# A helical minibinder against thioredoxin

The binder covered a patch of a gammaproteobacterial thioredoxin that ran from the tryptophan and cysteine of the active-site motif, across an extended loop with exposed backbone, to a short neighbouring helix.

Target sequence: MHLVCSHCGAINRSPDDKDISAAKCGKCQEPIYSNSPIDLNDNTFYRYIEKNDLPVIVDFWASWCGPCKAMAPTFEKVASESDSILFAKVNTENAPSVSADAVIRSIPTLIFFHKGREIDRISGGLGEMQLKQWIMQSISKLGE

Starting binder: MSYKEQLRKIKRYMELLEEEYAATKARKFADEEFKKRQLEFIESIYKFSLKRYKKTLKKYLAQ

Predicted starting complex, target first:
């Protein structure tokens, strides 16, 4: 499978049966996979969403958004527990092109992507149980 | 994507933002400061999108 390095953005090929949590980038030697959400912006979003073979969940947020900040620890925790889904966040204050292209009308908004395609979205702050349930629902839509 | 298709998509998004603005303005919020910030967020994206529309239109007309 192809994975985008969470540190330098280089595209790496990893065997499908290999544990990716220990894999290192061939370009920068940093870990390819991150256990915490990575920051994306107008310059890094499209490569990450389009070139990863794993699904990517993106949290669209802003610093003034109380519900966004309240959800952030939950998003971090769920990311740390996953080994098959990539987690990212976009600060809409600094990513107007991505926000417009993703048709963001309110925040927080979570979008589940796979190979550049939006699979599902949900708006509003989620608790841990709701977040996990939404992720499972989104995974089931990959098979449809 | 053609400039004509880009213009159509930008215009559609601006229409959705207008609808969202009106809905947000009419809705009652427990936190009025949060409501104000949501309206400002929608306005900011709308202004950005309008700038993209004008720029794309200029390129379309120049071809």
């Amino acid at each position: 499978m192809h994975l985008v390095c969470s540190h330098c953005g280089a595209i790496n090929r990893s065997p499908d049966d290999k544990d990716i949590s220990a894999a290192k980038c061939g370009k920068c030697q940093e870990p390819i996979y991150s256990n915490s959400p990575i920051d994306l912006n107008d310059n890094t979003f499209y490569r990450y969403i389009e070139k990863n073979d794993l699904p990517v969940i993106v949290d669209f947020w802003a610093s003034w958004c109380g519900p966004c900040k309240a959800m952030a620890p939950t998003f971090e925790k769920v990311a740390s527990e996953s080994d098959s889904i990539l987690f990212a966040k976009v600060n809409t204050e600094n990513a107007p092109s991505v926000s417009a292209d993703a048709v963001i009308r309110s925040i927080p908004t979570l979008i589940f992507f796979h190979k550049g395609r939006e699979i599902d979205r949900i708006s509003g702050g989620l608790g841990e149980m709701q977040l996990k349930q939404w992720i499972m629902q989104s995974i089931s839509k990959l098979g449809e | 994507m053609s400039y004509k298709e880009q213009l159509r998509k930008i215009k559609r998004y601006m229409e959705l933002l207008e609808e969202e603005y009106a809905a947000t303005k009419a809705r009652k919020f427990a936190d009025e400061e949060f409501k104000k910030r949501q309206l400002e967020f929608i306005e900011s994206i709308y202004k950005f999108s309008l700038k993209r529309y004008k720029k794309t239109l200029k390129k379309y007309l120049a071809q």

All structures and changes in binding described here were computed, not measured.

Every residue named with a number of 64 or above belongs to the target, and the lower numbers belong to the binder. From the binder's first helix, Y13 lay against target A100 and V103 and hydrogen-bonded to the backbone of I104, while E20 met R105. On its second helix, F34, R37, Q38 and F41 gathered around target W64, with F41 also reaching T92, I104, S106 and I107. Further along, F48 covered target P96 and S97, and R52 formed a salt bridge with D101.

## The rim of the site: R105, the active-site motif and P96

The E20→Q mutant was predicted to bind less avidly than the running best, then the starting design. Binder E20 had rested against target R105, and with glutamine the complex could not be modelled reliably. The amide keeps nearly the same shape but drops the charge, so attraction to the arginine probably mattered.

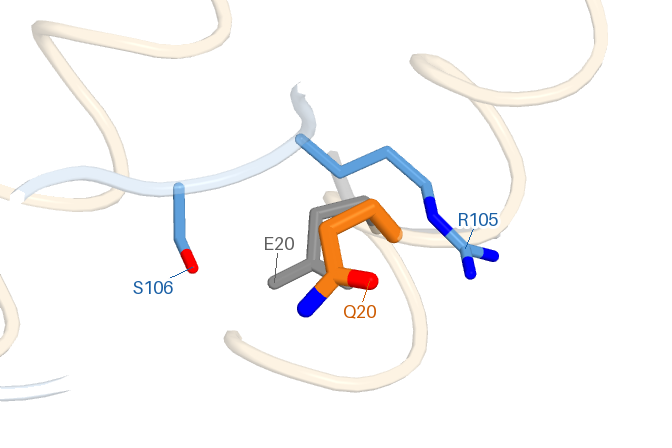
E20→Q beside target R105 and S106, with the old side chain in gray, the new one in orange and target residues in blue. The close-ups each come from a single predicted structure, whose polar contacts are dashed; only those that persist from model to model count as bonds in the text.

F34→W appeared detrimental to predicted binding. The binder's phenylalanine had lain across target W64, C65 and P67, a largely nonpolar surface well suited to a flat ring. The tryptophan mutant had no dependable placement, so it is only an inference that the larger indole fitted poorly.

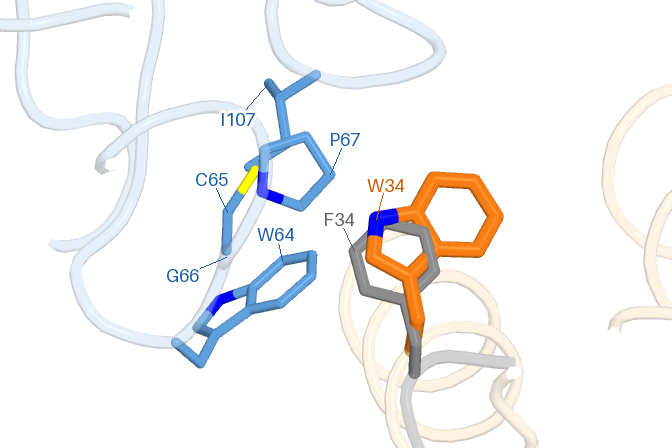
F34→W, laid onto the earlier design's pose, with target W64, C65, G66, P67 and I107.

Set against the running best, the E20→L variant was computed to bind more weakly. Leucine could in principle lie along the aliphatic stem of target R105, but no convincing complex emerged. Like glutamine, it removed the negative charge, which strengthened the case for an acid here.

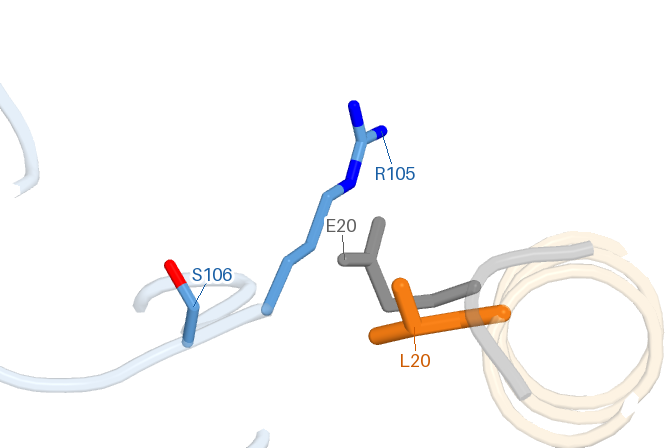
E20→L near target R105 and S106.

F34→E was likely, relative to the running best, to be detrimental to binding. It replaced the ring over target W64, C65 and P67 with a carboxylate, and the binder's position became uncertain. Burying a charge against those residues would cost hydration with little in return.

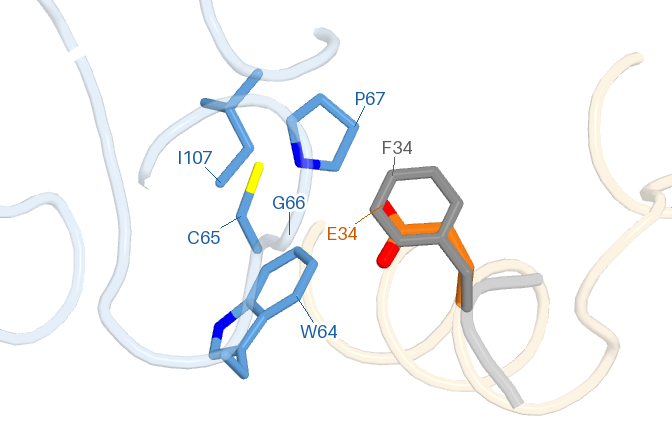
F34→E with target W64, C65, G66, P67 and I107.

Had the binder taken on F34→V, the expected result would have been a loss of binding. Here too the docking was unresolved. Valine is nonpolar but probably too short to span target W64 to P67, suggesting that this spot required the right shape as well as hydrophobicity.

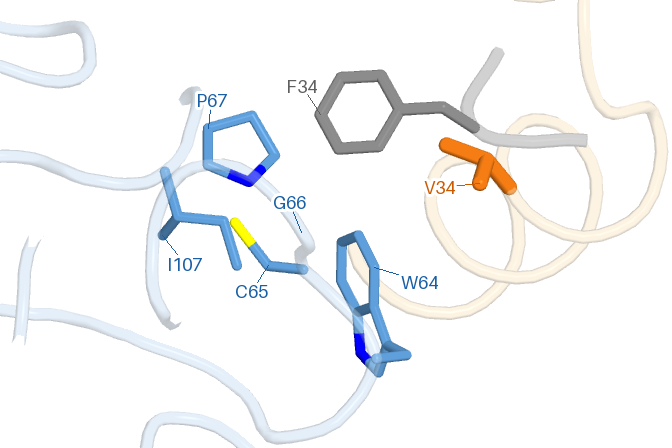
F34→V with target W64, C65, G66, P67 and I107.

The F48→Y mutant was predicted to bind about as well as the running best, and was not kept. Tyrosine preserves the ring that had covered target P96 and S97, which may explain the tolerance. The mutant could not be placed with confidence, however, so this was weak evidence.

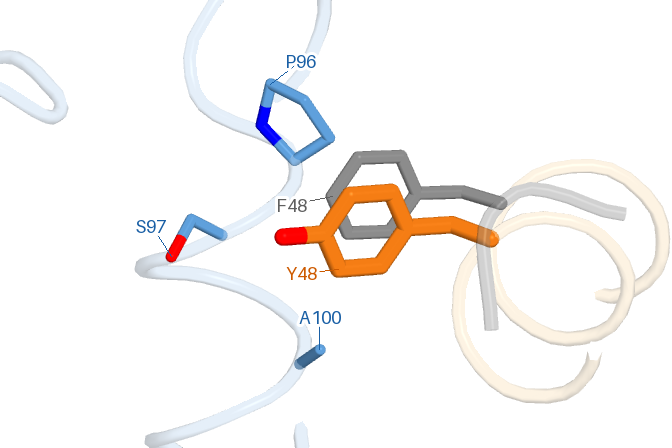
F48→Y beside target P96, S97 and A100.

## Around W64 and the I104–I107 loop

Together, K36→E and R37→G appeared strongly beneficial to predicted binding, and this mutant became the running best. Binder position 36 made no lasting target contact as either residue. R37 had leaned on target W64, which the glycine only grazed. The gains came elsewhere: binder Y13 now lay against target I104, L16 against R105 and Q38 against S106, although F41 lost S106.

Removing the long arginine may have let the helices settle onto the loop, or the more negative binder may have suited target R105. Neither change was tried alone, so the credit could not be divided.

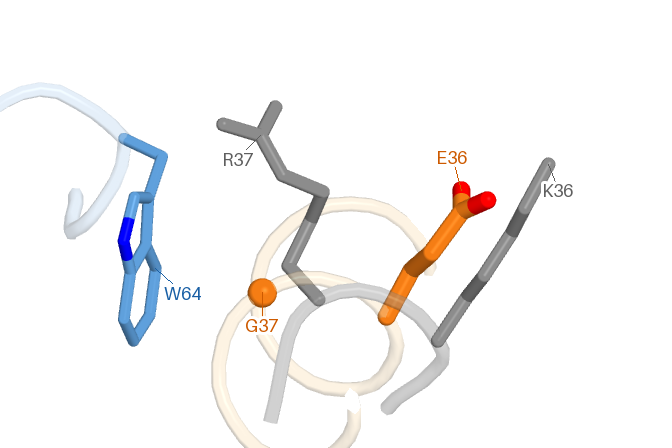
R37→G and K36→E, shown with target W64.

The variant with G37→L and Q38→H was computed to bind far more weakly than the new running best. In that design, binder Q38 touched target W64, S106 and I107 and hydrogen-bonded to the I107 backbone, while G37 hardly met W64. The double mutant yielded no trustworthy complex. Histidine may have missed the hydrogen bond, or leucine may have crowded the tryptophan.

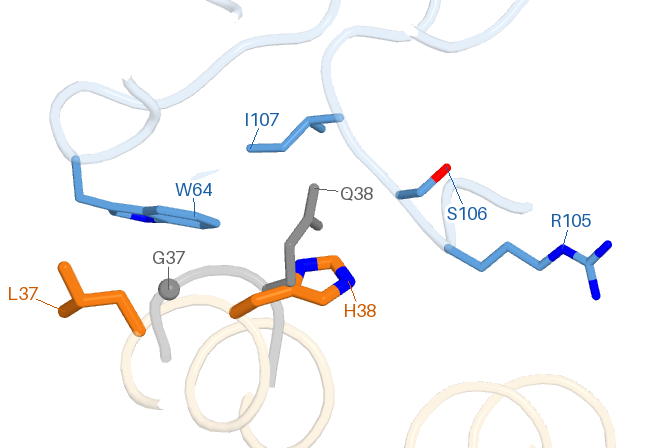
Q38→H and G37→L with target W64, R105, S106 and I107.

Combining Y13→R with R52→W was likely to be very detrimental to binding. Binder Y13 had covered target A100, V103 and I104 and bonded to the I104 backbone, while R52 had a hydrogen bond to S97 and a salt bridge to D101. No reliable arrangement was found for the mutant. It put a charge on a nonpolar patch and removed the partner of an acid, and either could have been costly.

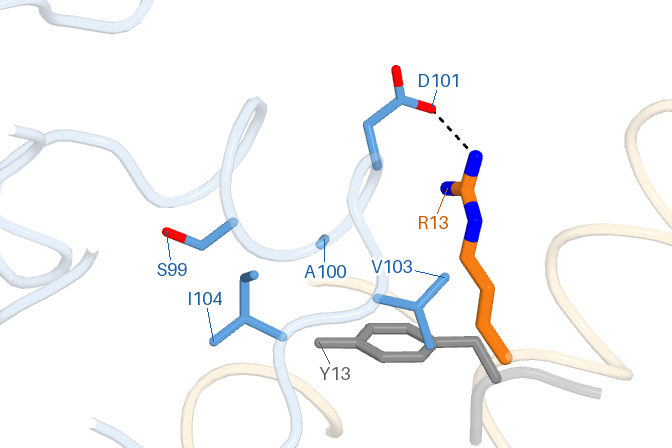
Y13→R with target S99, A100, D101, V103 and I104.

With F41→W, the modelled result was a loss of binding. The binder's phenylalanine had sat among target W64, T92, I104, R105 and I107. Tryptophan kept most of these and added a hydrogen bond to T92, but lost I107. Binder Q38 also lost its packing and backbone bond with I107, and I45 left target A100. The bulkier ring seemed to displace its neighbours, at a price the new bond did not repay.

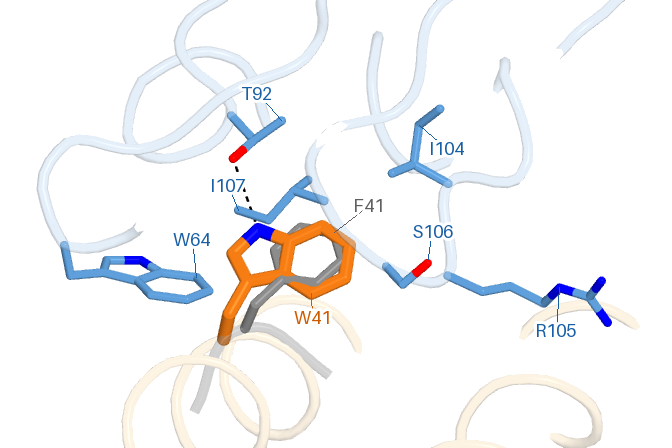
F41→W among target W64, T92, I104, R105, S106 and I107.

The F41→I mutant was expected to bind far less avidly than the running best, and had no well-defined position on the target. A short, branched side chain presumably could not fill the space the ring had occupied between target T92, I104 and I107. Going either larger or smaller than phenylalanine had now been unfavourable.

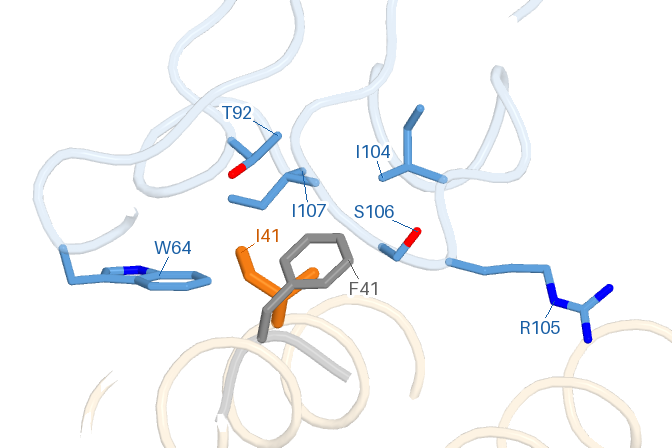
F41→I among target W64, T92, I104, R105, S106 and I107.

I42→Q appeared beneficial to predicted binding and was carried forward into the running best. The binder's isoleucine had only brushed target R105, whereas glutamine hydrogen-bonded to that residue's backbone. Exposed main chain offers polar groups that a hydrocarbon cannot satisfy, and a flexible amide seemed a natural partner for them.

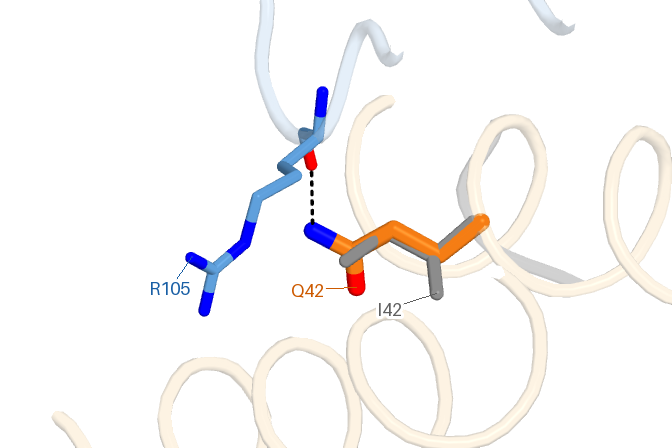
I42→Q beside target R105.

Next to that design, the Q38→Y, Q42→Y variant was computed to bind much more weakly. The direct contacts did not explain this: Y38 kept the glutamine's partners and its bond to the target I107 backbone, and Y42 still bonded to the R105 backbone. Elsewhere, binder F41 traded target I107 for W64, Y13 lost its packing against I104, and E20 lost its packing against R105. The bulky rings may have held those bonds while shifting the rest of the binder.

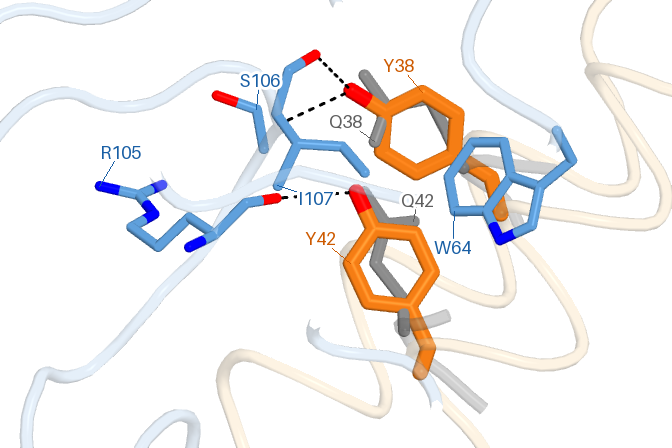
Q38→Y and Q42→Y with target W64, R105, S106 and I107.

F41→M with Q42→F was likely to weaken binding greatly relative to the running best. Methionine touched target W64 and I107 but gave up T92, I104 and R105. F42, with no polar side-chain group, lost the backbone bond and scarcely reached R105. Binder I45 picked up target S99, but packing was lost between Y13 and I104, E20 and R105, and Q38 and S106. Both changes plausibly loosened the hold on the loop.

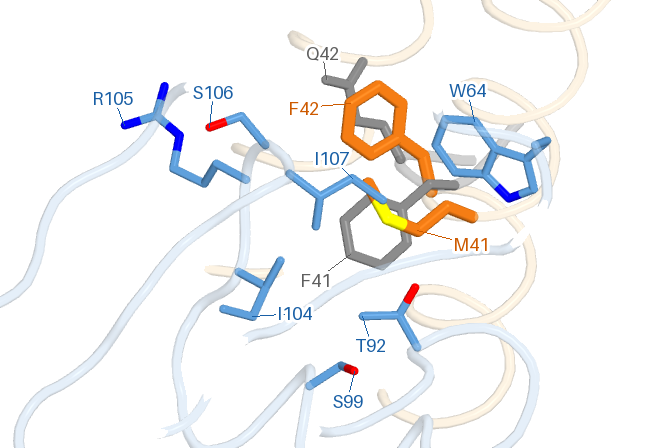
F41→M and Q42→F with target W64, T92, S99, I104, R105, S106 and I107.

## Between the loop and the P96–D101 helix

Had the binder taken on F41→M and F48→Y, the predicted result would have been a large loss of binding. Locally, little looked amiss. M41 kept target T92, I104 and I107, exchanging R105 for W64 and S106, and Y48 retained P96, S97 and A100 while adding a hydrogen bond to S97. Binder L17 gained target R105 and I45 gained S99.

However, binder Y13 lost its packing against target I104, L16 left R105, and the salt bridge that E20 made with R105 in the running best was gone. Since F48→Y had been roughly neutral alone, methionine was the likelier cause, though that earlier result was uncertain and came from a different background.

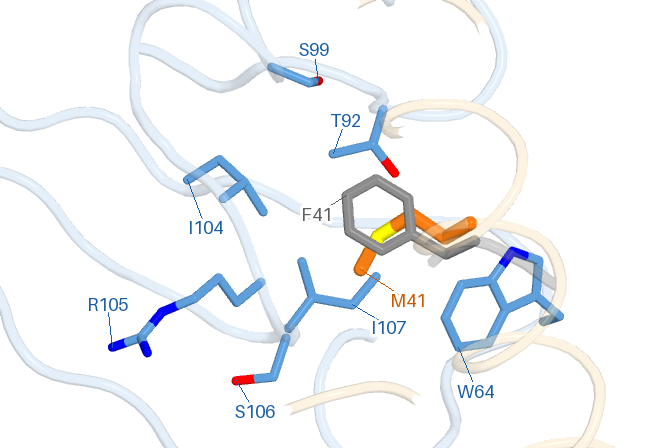
F41→M with target W64, T92, S99, I104, R105, S106 and I107.

The F48→M mutant was predicted to bind far less avidly than the running best. The binder's ring had spanned target P96, S97 and A100, and methionine reached only P96. F41 gained target W64, but the Y13–I104 packing, the L16–R105 contact and the E20–R105 salt bridge all disappeared. A broad ring against this helix apparently helped keep the binder's first helix seated as well.

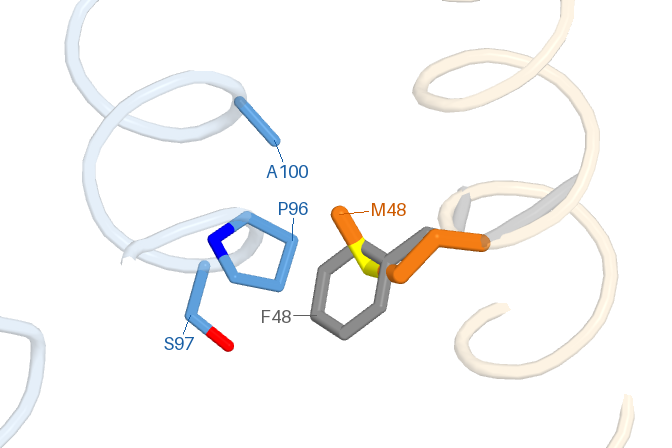
F48→M beside target P96, S97 and A100.

L16→F appeared detrimental to modelled binding. Phenylalanine lay against target R105 just as leucine had, so the local contact did not account for the outcome. Binder F41 gained target S99, while Y13 again lost its packing against I104. The extra bulk may have nudged the first helix away from the loop.

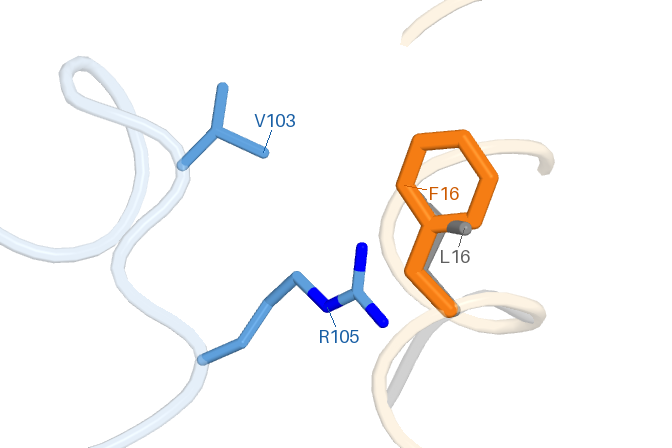
L16→F with target V103 and R105.

Compared with the running best, the F34→Y, F48→S variant was computed to bind far more weakly. Binder Y34 kept target P67 and made a hydrogen bond to the I107 backbone, but left W64 and C65. S48 only skimmed P96, uncovering S97 and A100. F41 gained target W64, while Q38 lost its packing against I107 and I45 lost A100. Nonpolar coverage shrank at both ends of the interface, so neither change could be singled out.

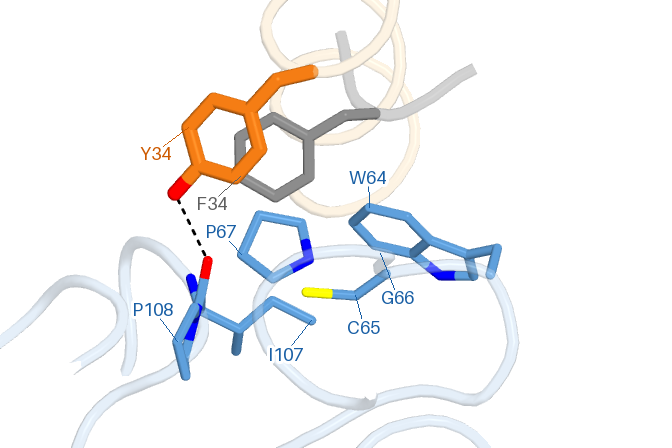
F34→Y with target W64, C65, G66, P67, I107 and P108.

I45→Q was likely beneficial for binding, and it became the running best. The binder's isoleucine had rested on target P96 and A100. Glutamine gave up A100 but stayed against P96 and hydrogen-bonded to its backbone. As at binder position 42, pairing an amide with an accessible main-chain group seemed worth more than a modest hydrophobic contact.

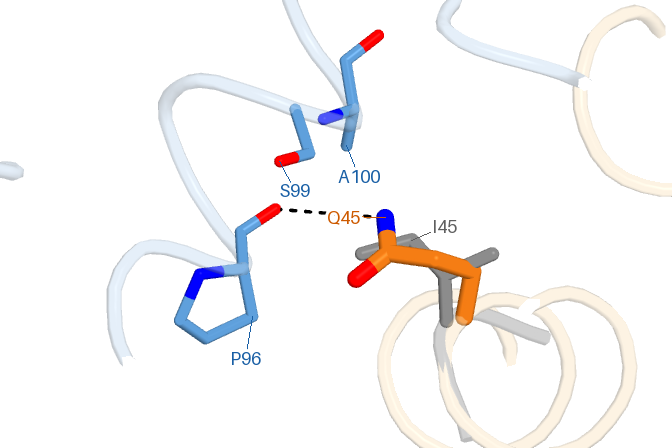
I45→Q with target P96, S99 and A100.

## The interface as a whole

The best design overall carried K36→E, R37→G, I42→Q and I45→Q. It was predicted to bind far better than the starting design, with a confidently modelled interface.

Final binder: MSYKEQLRKIKRYMELLEEEYAATKARKFADEEFKEGQLEFQESQYKFSLKRYKKTLKKYLAQ

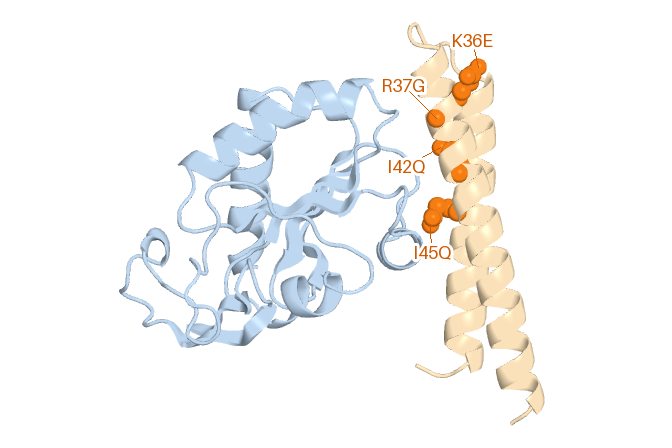
The final complex, with the target in pale blue, the binder in pale orange and the side chains that differ from the start as orange spheres.

The predictions favoured a binder with phenylalanines at three places: position 34 over target W64, C65 and P67; position 41 among T92, I104, R105 and I107; and position 48 over P96, S97 and A100. Only the last seemed to tolerate tyrosine, and that with some doubt. Between the rings they favoured glutamines at binder positions 38, 42 and 45, bonding to the backbone of target I107, R105 and P96 respectively, although position 38 was never varied alone.

Target R105 was best served by an acid at binder position 20, with leucine at 16 alongside. Binder Y13 against target A100, V103 and I104, and R52 against S97 and D101, looked worth keeping, though they were tested only together. The same caveat applied to the favourable pairing of E36 and G37.

The predictions argued against neutralising binder position 20, replacing the rings with aliphatic side chains or tryptophan, and adding bulk along the target's loop. Several mutants gained a hydrogen bond yet were predicted to bind worse, having lost packing elsewhere. New bonds were favoured when the rest of the binder stayed seated against target I104, R105 and I107.